Replacements in an antibody Fv against an HPt domain

The surface covered by the binder was a helical face of an HPt domain-containing protein from unclassified Bacteroidota. A hydrophobic patch of leucine, methionine, isoleucine and phenylalanine lay beside a charged stretch of lysines, arginines and acidic residues. All structures and changes in binding described here were computed, and none was measured at the bench.

Target sequence: MSFNKKYDLAQLIDAVGTGDDLKRMLGIFAESTPKILASLNDNYINNNLDGVAESAHKLKATIDILKIAELQVVIRKMDRLPTVIENQDDLPQMINTTNTIMNQVISEIQTTYL

Starting antibody Fv: VH: EVQLVESGGGLIQPGGSLRLSCAASGLTVSDSDMSWVRQAPGKGLEWVSVILPGGVTFYADSVKGRFTISRDNSKNTLYLQMNSLRAEDTAVYYCARLGGGKSSWGQGTLVTVSS VL: DIQMTQSPSSLSASVGDRVTITCQASQDIGISLNWYQQKPGKAPKLLIYDATVLQTGVPSRFSGSGSGTDFTFTISSLQPEDIATYYCQQSSFYPATFGQGTRLEIK

Predicted structure:
């Protein structure tokens, strides 16, 4: 079974095993991520850059733990708003990419492990 | 302005229990990667535990099974329950948000484990 | 666990000197490396995150470089107020381990 197309659980499994602890942690990620994405999207729609950065900051830990490589740069760019204001130039694309990939990863985790 | 204020440190005998508190203002504890970091007298920094916004927790091997990180979102407060304390747990304990760019630290609270 | 090894453990330098501290990770951590300054009796203060990014309000004489396993922290022109212990920390995975520290003194 391969876990690494958009995410990679190898390091998490090495840290916590493949039993109930892994399922519990993945369940928490699957429950919290849609709520954080909703906040990210609401802040984006309202042009609240501080809120976008806060929502991105919450997702960064999940992205790094699940090794979602495609989002590592994107999430950090959003996390630095508005301090690095140039990152706003690509914000619509970054929001779309984050939603697409995070929803795919969470769906695959729910199907495979939960 | 973010402020983190630790409390609950003190002198305790080996085998005892202690609960540390970290009252936060200027950030929401449930929205942050909240950590405990400790520093034994004259020594370096040692990461102890984290609780993530979604509630996932991790622990250093040296404290796993003995320490429990938790939070009370209605009080905006982070906790560290320390059980089965040992002399090597003697340290200043810091409450911190360690996320890059948004780092904040408390002043620390001293825990001394001694007979 | 990812081990972080700092070099040197201590160093002494004159005001105006260029100071370099290195940090080596036991495995590839990408750019997930932070640098902290700690003055006696105080909590640590973040100087640099994501290997190279200066925290807001940190003087430009501080810089960081590197990726993967080898990282460098530099003070371009040492000032008297830079007396402190410096720590690297990886944030690639938990436990988010610190290096053992580098104590910097002024000659």
């Amino acid at each position: 079974m391969s876990f690494n197309k958009k995410y990679d659980l190898a390091q998490l499994i090495d840290a916590v095993g493949t039993g109930d602890d892994l399922k519990r942690m993945l369940g928490i990620f699957a429950e919290s991520t849609p709520k954080i994405l909703a906040s990210l999207n609401d802040n984006y729609i309202n042009n609240n850059l501080d809120g976008v950065a806060e929502s991105a900051h919450k997702l960064k830990a999940t992205i790094d733990i699940l090794k979602i490589a495609e989002l590592q740069v994107v999430i950090r760019k959003m996390d630095r708003l508005p301090t690095v204001i140039e990152n706003q130039d690509d914000l619509p694309q970054m929001i779309n990419t984050t939603n697409t990939i995070m929803n795919q990863v969470i769906s695959e985790i729910q199907t495979t492990y939960l | 302005e973010v402020q983190l204020v630790e409390s609950g440190g003190g002198l305790i005998q080996p085998g005892g229990s202690l609960r540390l508190s970290c009252a936060a203002s200027g950030l929401t504890v449930s929205d942050s990667d909240m950590s405990w970091v400790r520093q034994a007298p004259g020594k370096g920094l040692e990461w102890v535990s984290v609780i993530l916004p979604g509630g996932v927790t991790f622990y250093a091997d040296s404290v796993k099974g003995r320490f429990t990180i938790s939070r009370d979102n209605s009080k905006n407060t982070l906790y560290l329950q320390m059980n089965s304390l040992r002399a090597e747990d003697t340290a200043v304990y810091y409450c911190a948000r360690l996320g890059g760019g948004k780092s904040s630290w408390g002043q620390g609270t001293l825990v001394t484990v001694s007979s | 666990d990812i081990q972080m090894t700092q070099s040197p453990s201590s160093l002494s330098a004159s005001v105006g000197d260029r100071v370099t501290i290195t940090c080596q990770a036991s495995q590839d951590i990408g750019i997930s490396l932070n640098w902290y300054q700690q003055k006696p009796g105080k909590a640590p203060k973040l100087l640099i995150y994501d290997a190279t990014v200066l925290q807001t309000g940190v003087p430009s004489r501080f810089s960081g470089s590197g990726s993967g396993t080898d990282f460098t922290f530099t003070i371009s022109s040492l000032q008297p107020e830079d007396i402190a212990t410096y720590y690297c920390q990886q944030s690639s995975f938990y436990p988010a381990t610190f290096g053992q520290g580098t104590r910097l003194e002024i000659k």

Numbering is sequential along each chain and follows no antibody scheme. At the start, heavy-chain Leu52, Val56 and Phe58 in CDR-H2 and light-chain Phe93 and Tyr94 in CDR-L3 covered the patch around target Leu12, Met25, Ile28, Phe29 and Ile65. Salt bridges joined heavy-chain Asp31 to target Lys58, heavy-chain Lys102 to target Asp79, and light-chain Asp50 to target Arg76 and Arg80. Each mutant was compared with its parent, the best design up to that point.

With heavy-chain Pro53Phe in CDR-H2, predicted affinity increased. The proline had rested against target Lys58, and the phenylalanine kept that contact while also reaching target Ile36. The larger ring probably buried more nonpolar surface. This mutant became the parent.

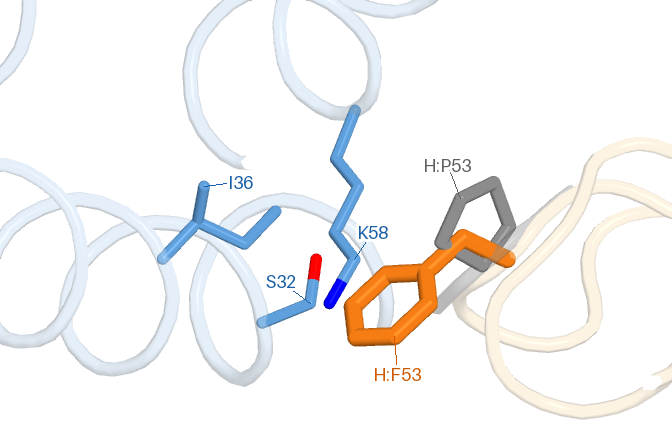
Heavy-chain Pro53Phe, with the old side chain in gray, the new one in orange, and target Ser32, Ile36 and Lys58 in blue. Only one of the repeated predictions is pictured each time, with dashes for its possible hydrogen bonds; the discussion ignores those that don't recur across predictions.

Heavy-chain Val56Leu/Phe58Ile with light-chain Phe93Asn was expected to be a far weaker binder. Heavy-chain Leu56 gave up target Ile28 and Phe29 for Leu12, while heavy-chain Ile58 lost target Leu12 and Met25 and kept only Ile65. Light-chain Asn93 exchanged packing on target Leu12 and Ile65 for hydrogen bonds to Gln11 and Lys67. Those bonds, and a new salt bridge from heavy-chain Arg97 to target Glu54, apparently could not offset poorer coverage of the hydrophobic patch. The parent was kept.

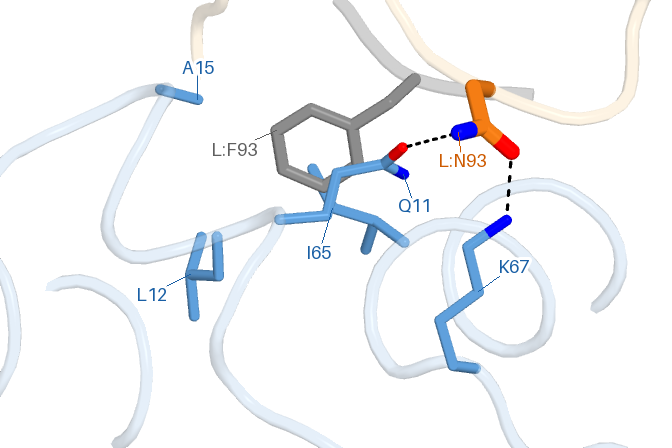
Light-chain Phe93Asn beside target Gln11, Leu12, Ile65 and Lys67.

Light-chain Gly30Leu/Ser92Ile improved the modelled interface. In CDR-L1, the leucine reached target Gln72, where glycine had made no lasting contact. In CDR-L3, the isoleucine abandoned the serine's hydrogen bonds to target Lys67 and lay against target Asp64. Light-chain Ile31 and Asp50 also gained packing on target Arg76 and Arg80, respectively. Covering the carbon portions of these polar side chains may have outweighed the lost bonds, though neither replacement was tested alone. Both were carried forward.

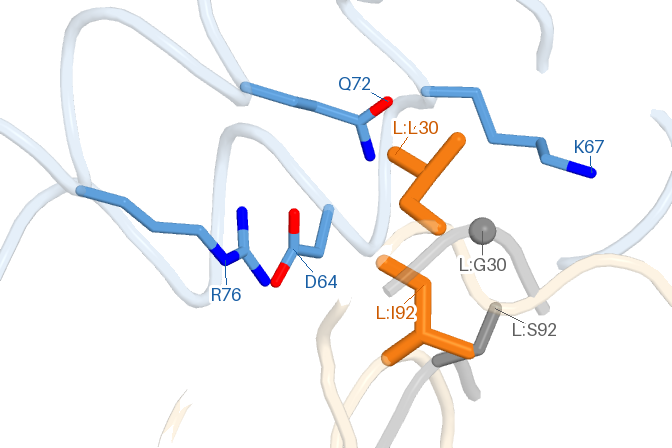
Light-chain Gly30Leu/Ser92Ile with target Asp64, Lys67, Gln72 and Arg76.

When heavy-chain Val56Leu was made alone, predicted affinity fell steeply. Valine had touched target Met25, Ile28 and Phe29, whereas leucine lost Ile28. The site seemed to suit a short, beta-branched side chain, with hydrophobicity alone being insufficient. This replacement could also account for much of the earlier triple mutant's loss, and it was discarded.

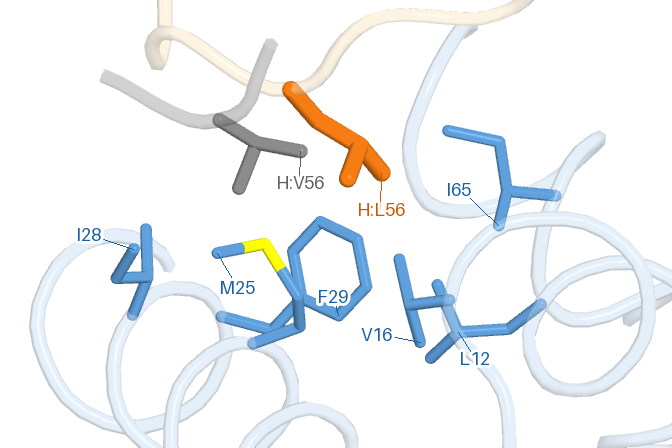
Heavy-chain Val56Leu among target Leu12, Met25, Ile28 and Phe29.

For heavy-chain Gly54Leu/Gly101Arg with light-chain Ser32Ala, predicted affinity rose. Heavy-chain Gly54 had only grazed target Ile28 and Ser32, and leucine settled against both as well as Phe29. In CDR-H3, heavy-chain Arg101 formed a salt bridge with target Asp79 and a hydrogen bond to its backbone, where glycine had had no steady partner. Light-chain Ala32 lost the serine's hydrogen bond to target Arg76. Elsewhere, light-chain Tyr49 gained packing on target Arg80, and light-chain Ile92 eased away from target Asp64. Filling space beside the two glycines plausibly helped, but the contributions could not be separated. All three replacements entered the parent.

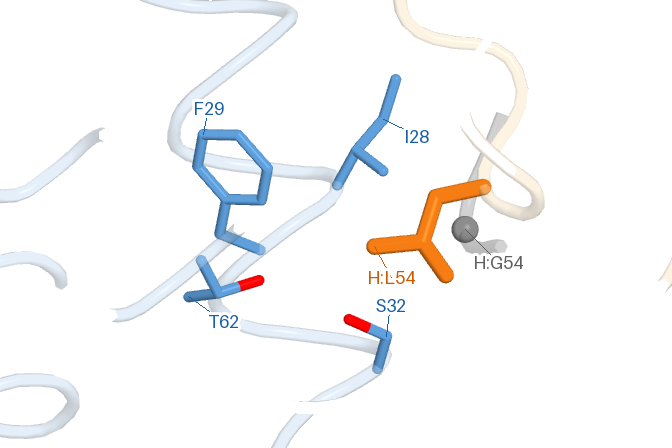
Heavy-chain Gly54Leu with target Ile28, Phe29, Ser32 and Thr62.

Light-chain Asp50Tyr/Val53Tyr in CDR-L2 decreased predicted affinity. Light-chain Tyr50 still lay along target Arg76 and Arg80 and added a hydrogen bond to Asp79, but both of the aspartate's salt bridges were gone. Light-chain Tyr53 kept the valine's contact with target Arg80, hydrogen-bonded to it and reached Val84. Heavy-chain Arg101 also lost its salt bridge with target Asp79. The charge pairs were probably worth more than the added contacts, and the parent stayed.

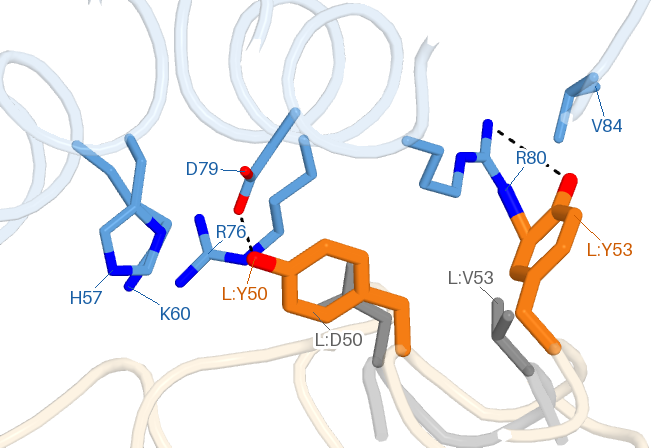
Light-chain Asp50Tyr/Val53Tyr near target Arg76, Asp79, Arg80 and Val84.

Heavy-chain Phe53Pro/Leu54Asp with light-chain Phe93Leu was expected to be a much weaker binder and was dropped. In the parent, these side chains had met target Lys58, the Ile28, Phe29 and Ser32 cluster, and the Gln11, Leu12 and Ile65 cluster, respectively. The mutant could not be placed reliably on the target, so its contacts were unknown. Undoing the earlier phenylalanine gain and setting a carboxylate against nonpolar residues were both plausible causes.

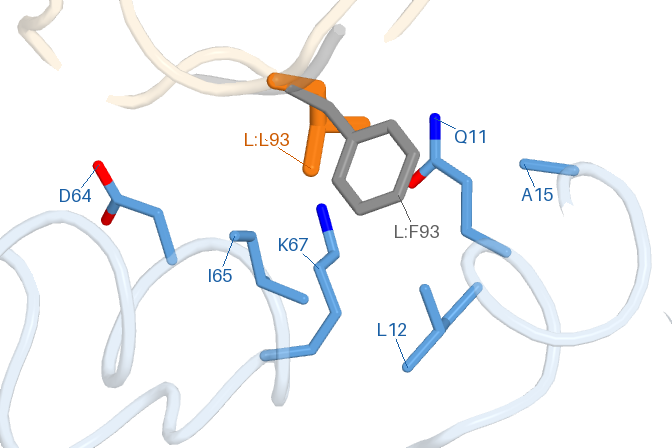
Light-chain Phe93Leu, laid onto the parent's pose, with target Gln11, Leu12 and Ile65.

With light-chain Ile92Asn, the modelled interface deteriorated sharply. Isoleucine had merely brushed target Asp64, Gln72 and Arg76, while asparagine made a hydrogen bond to Gln72 and a backbone hydrogen bond with Lys67. The contacts did not explain so large a loss. One possibility was that the amide paid more to shed water than its bonds returned. Isoleucine was retained.

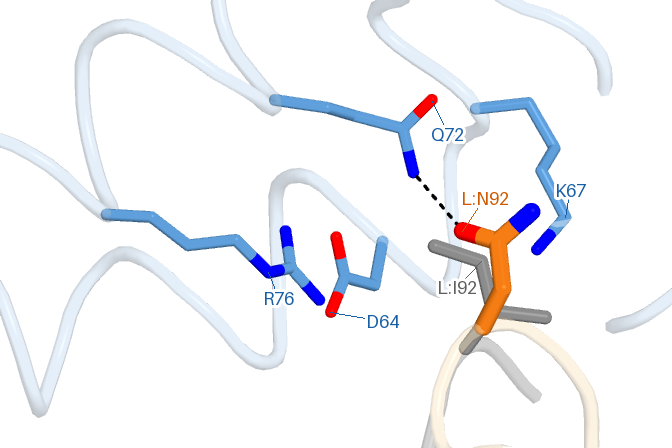
Light-chain Ile92Asn beside target Asp64, Lys67, Gln72 and Arg76.

Pairing heavy-chain Asp31Phe with light-chain Phe93Ser made predicted affinity fall. The heavy-chain replacement, in CDR-H1, removed the salt bridge to target Lys58, and the new ring found no stable contact. The light-chain serine lost target Leu12 and Ile65 and scarcely reached Gln11. Either loss could have been responsible, and neither replacement was kept.

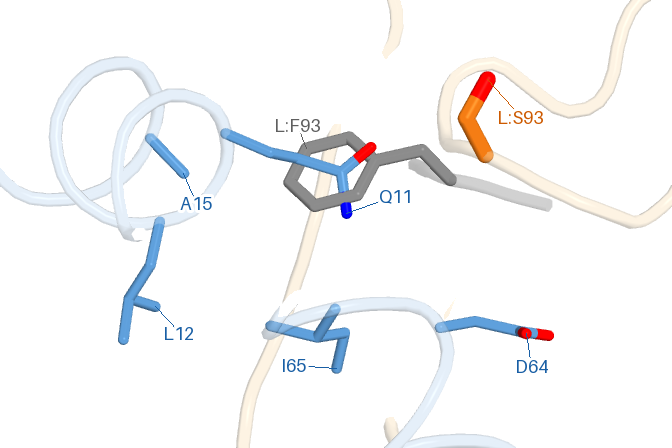
Light-chain Phe93Ser with target Gln11, Leu12 and Ile65.

Light-chain Asp50Thr caused a large decrease in predicted affinity. The aspartate's packing and salt bridges with target Arg76 and Arg80 gave way to a hydrogen bond with Arg80. The binder shifted on the target, and light-chain Tyr49 came off the same arginine. Together with the tyrosine mutant, this suggested that a negative charge here helped anchor the light chain. Aspartate remained in the parent.

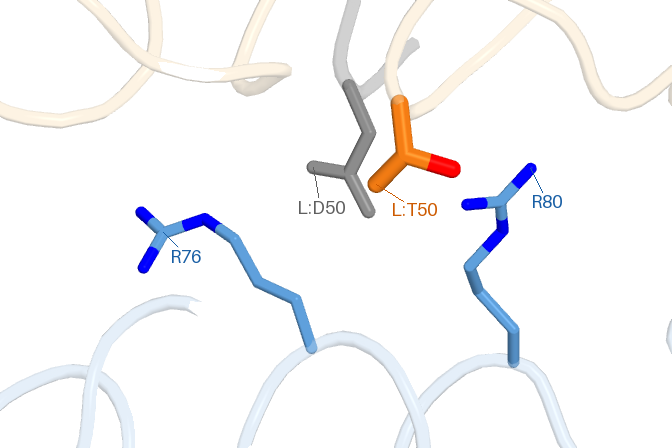
Light-chain Asp50Thr facing target Arg76 and Arg80.

Heavy-chain Asp33Glu with light-chain Val53Ile was expected to be a weaker binder. In CDR-H1, the aspartate had lightly touched target Ala61, and the glutamate made no consistent contact. The light-chain isoleucine kept target Arg80 and added Val84. Meanwhile, heavy-chain Leu52 traded target Ala61 for Ile65, and heavy-chain Val56 and Phe58 picked up target Ile65 and Gln11, respectively. The longer acid may have disturbed the seating of CDR-H2, but the contacts gave no clear cause. The pair was set aside.

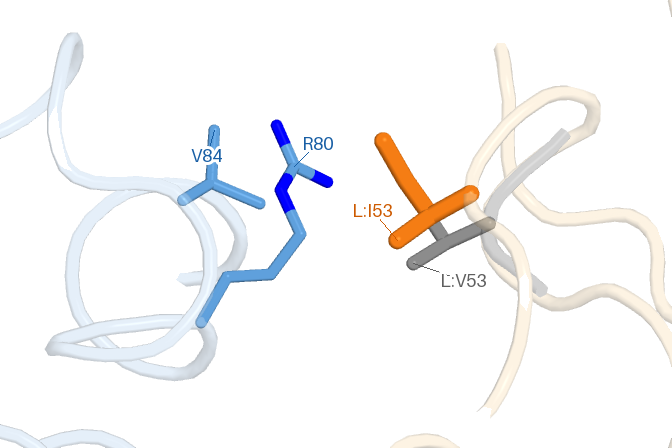
Light-chain Val53Ile beside target Arg80 and Val84.

Light-chain Phe93Leu on its own left predicted affinity about the same. Leucine kept target Gln11 but lost the ring's contacts with Leu12 and Ile65, which therefore seemed dispensable. This pointed to the heavy-chain replacements as the likelier trouble in the earlier mutant containing this leucine. The parent kept phenylalanine.

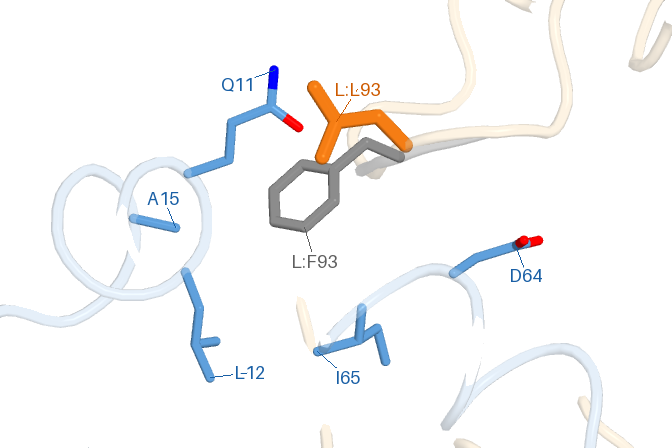
Light-chain Phe93Leu among target Gln11, Leu12, Ala15 and Ile65.

On combining heavy-chain Leu54Ser with light-chain Tyr49Asn/Ile92Gln, the modelled interface deteriorated. Heavy-chain Ser54 lost target Phe29 and only skimmed Ile28 and Ser32. Light-chain Asn49, a framework residue, retained little of the tyrosine's contact with target Arg80. Light-chain Gln92, like the isoleucine, made only glancing contacts around target Asp64 and Gln72. Lost packing was a reasonable explanation, although no single replacement could be blamed. The parent was unchanged.

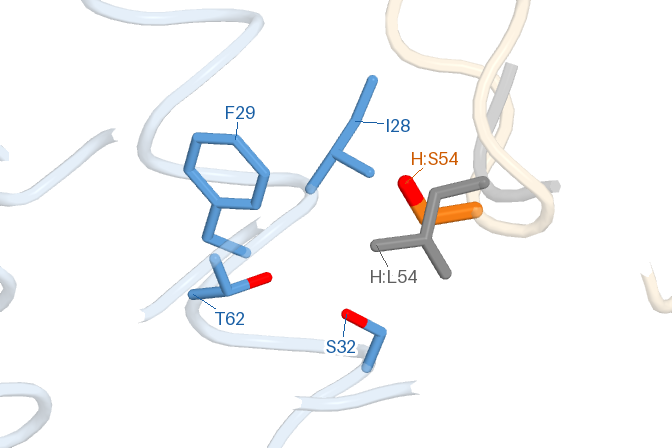
Heavy-chain Leu54Ser with target Ile28, Phe29 and Ser32.

For heavy-chain Phe58Tyr, predicted affinity decreased. Phenylalanine had sat against target Leu12 and Ile65. Tyrosine kept Ile65 but left Leu12 for Gln11 and Ala15, hydrogen-bonding to the Gln11 backbone. Nearby, heavy-chain Val56 gained target Leu12 and lost Phe29. Accommodating the hydroxyl seemed to cost the loop some of its fit on the hydrophobic patch, and the replacement was not adopted.

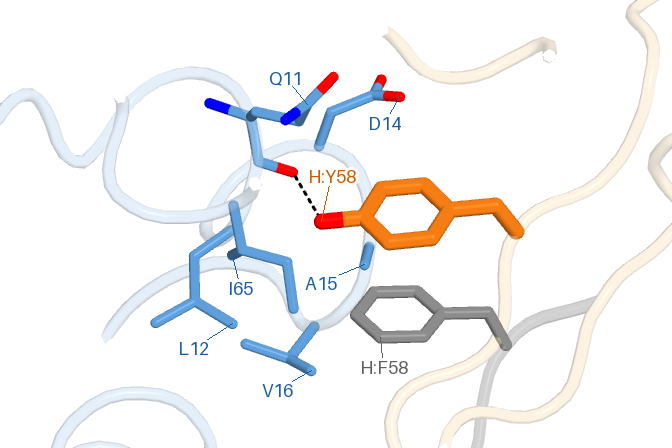
Heavy-chain Phe58Tyr near target Gln11, Leu12, Ala15 and Ile65.

Heavy-chain Arg101Met with light-chain Phe93Met was expected to bind about as well as the parent. Heavy-chain Met101 lost the salt bridge and hydrogen bond to target Asp79, staying only loosely against Asp79 and Thr83. Light-chain Met93, like leucine before it, packed only against target Gln11. Unless the two replacements offset each other, the arginine's bonds contributed less than their appearance suggested. Neither was carried forward.

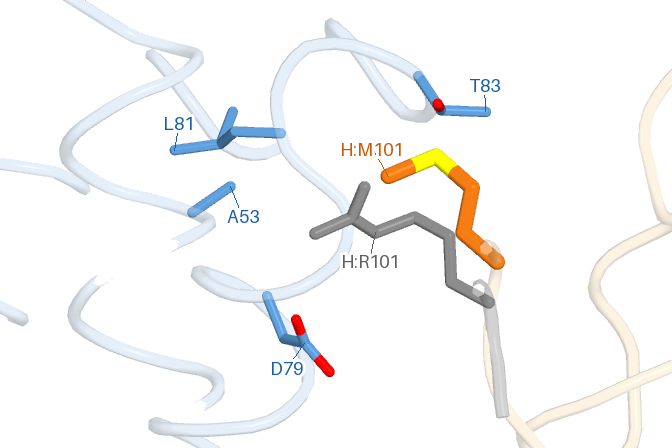
Heavy-chain Arg101Met with target Ala53, Asp79, Leu81 and Thr83.

The best design overall carried heavy-chain Pro53Phe/Gly54Leu/Gly101Arg and light-chain Gly30Leu/Ser32Ala/Ser92Ile. Its interface was modelled with confidence, and it was expected to be a far stronger binder than the starting Fv.

Final design: VH: EVQLVESGGGLIQPGGSLRLSCAASGLTVSDSDMSWVRQAPGKGLEWVSVILFLGVTFYADSVKGRFTISRDNSKNTLYLQMNSLRAEDTAVYYCARLGGRKSSWGQGTLVTVSS VL: DIQMTQSPSSLSASVGDRVTITCQASQDILIALNWYQQKPGKAPKLLIYDATVLQTGVPSRFSGSGSGTDFTFTISSLQPEDIATYYCQQSIFYPATFGQGTRLEIK

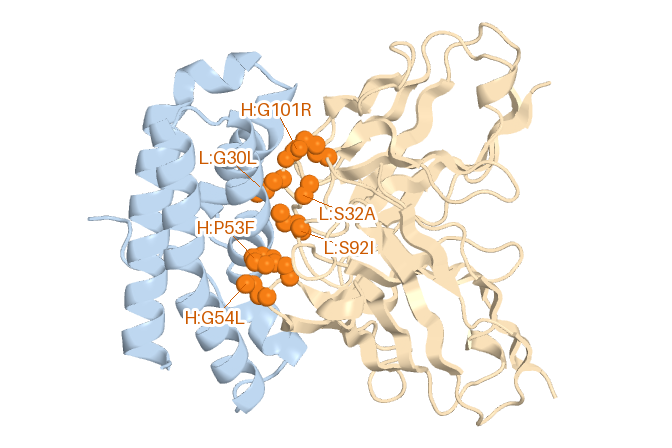
The whole final complex, with the target in pale blue, the binder in pale orange, and side chains that differ from the start as orange spheres.

The predictions favored a closely fitted, nonpolar CDR-H2. That meant heavy-chain Phe53 against target Lys58, a compact heavy-chain Val56 on target Met25, Ile28 and Phe29, and heavy-chain Phe58 on target Leu12 and Ile65. Across the interface, they favored an acid at light-chain position 50 to pair with target Arg76 and Arg80, and isoleucine over a polar residue at light-chain position 92. Heavy-chain Leu54 and Asp31 and light-chain Leu30 and Tyr49 also looked useful, though only on the evidence of combined replacements. Light-chain position 93 tolerated leucine, and methionines there and at heavy-chain position 101 were tolerated together.

The predictions argued against lengthening heavy-chain Val56, adding polar groups over the hydrophobic patch, or removing the charge opposite the target's two arginines. New hydrogen bonds repeatedly failed to rescue mutants that gave up nonpolar fit or that charge pairing.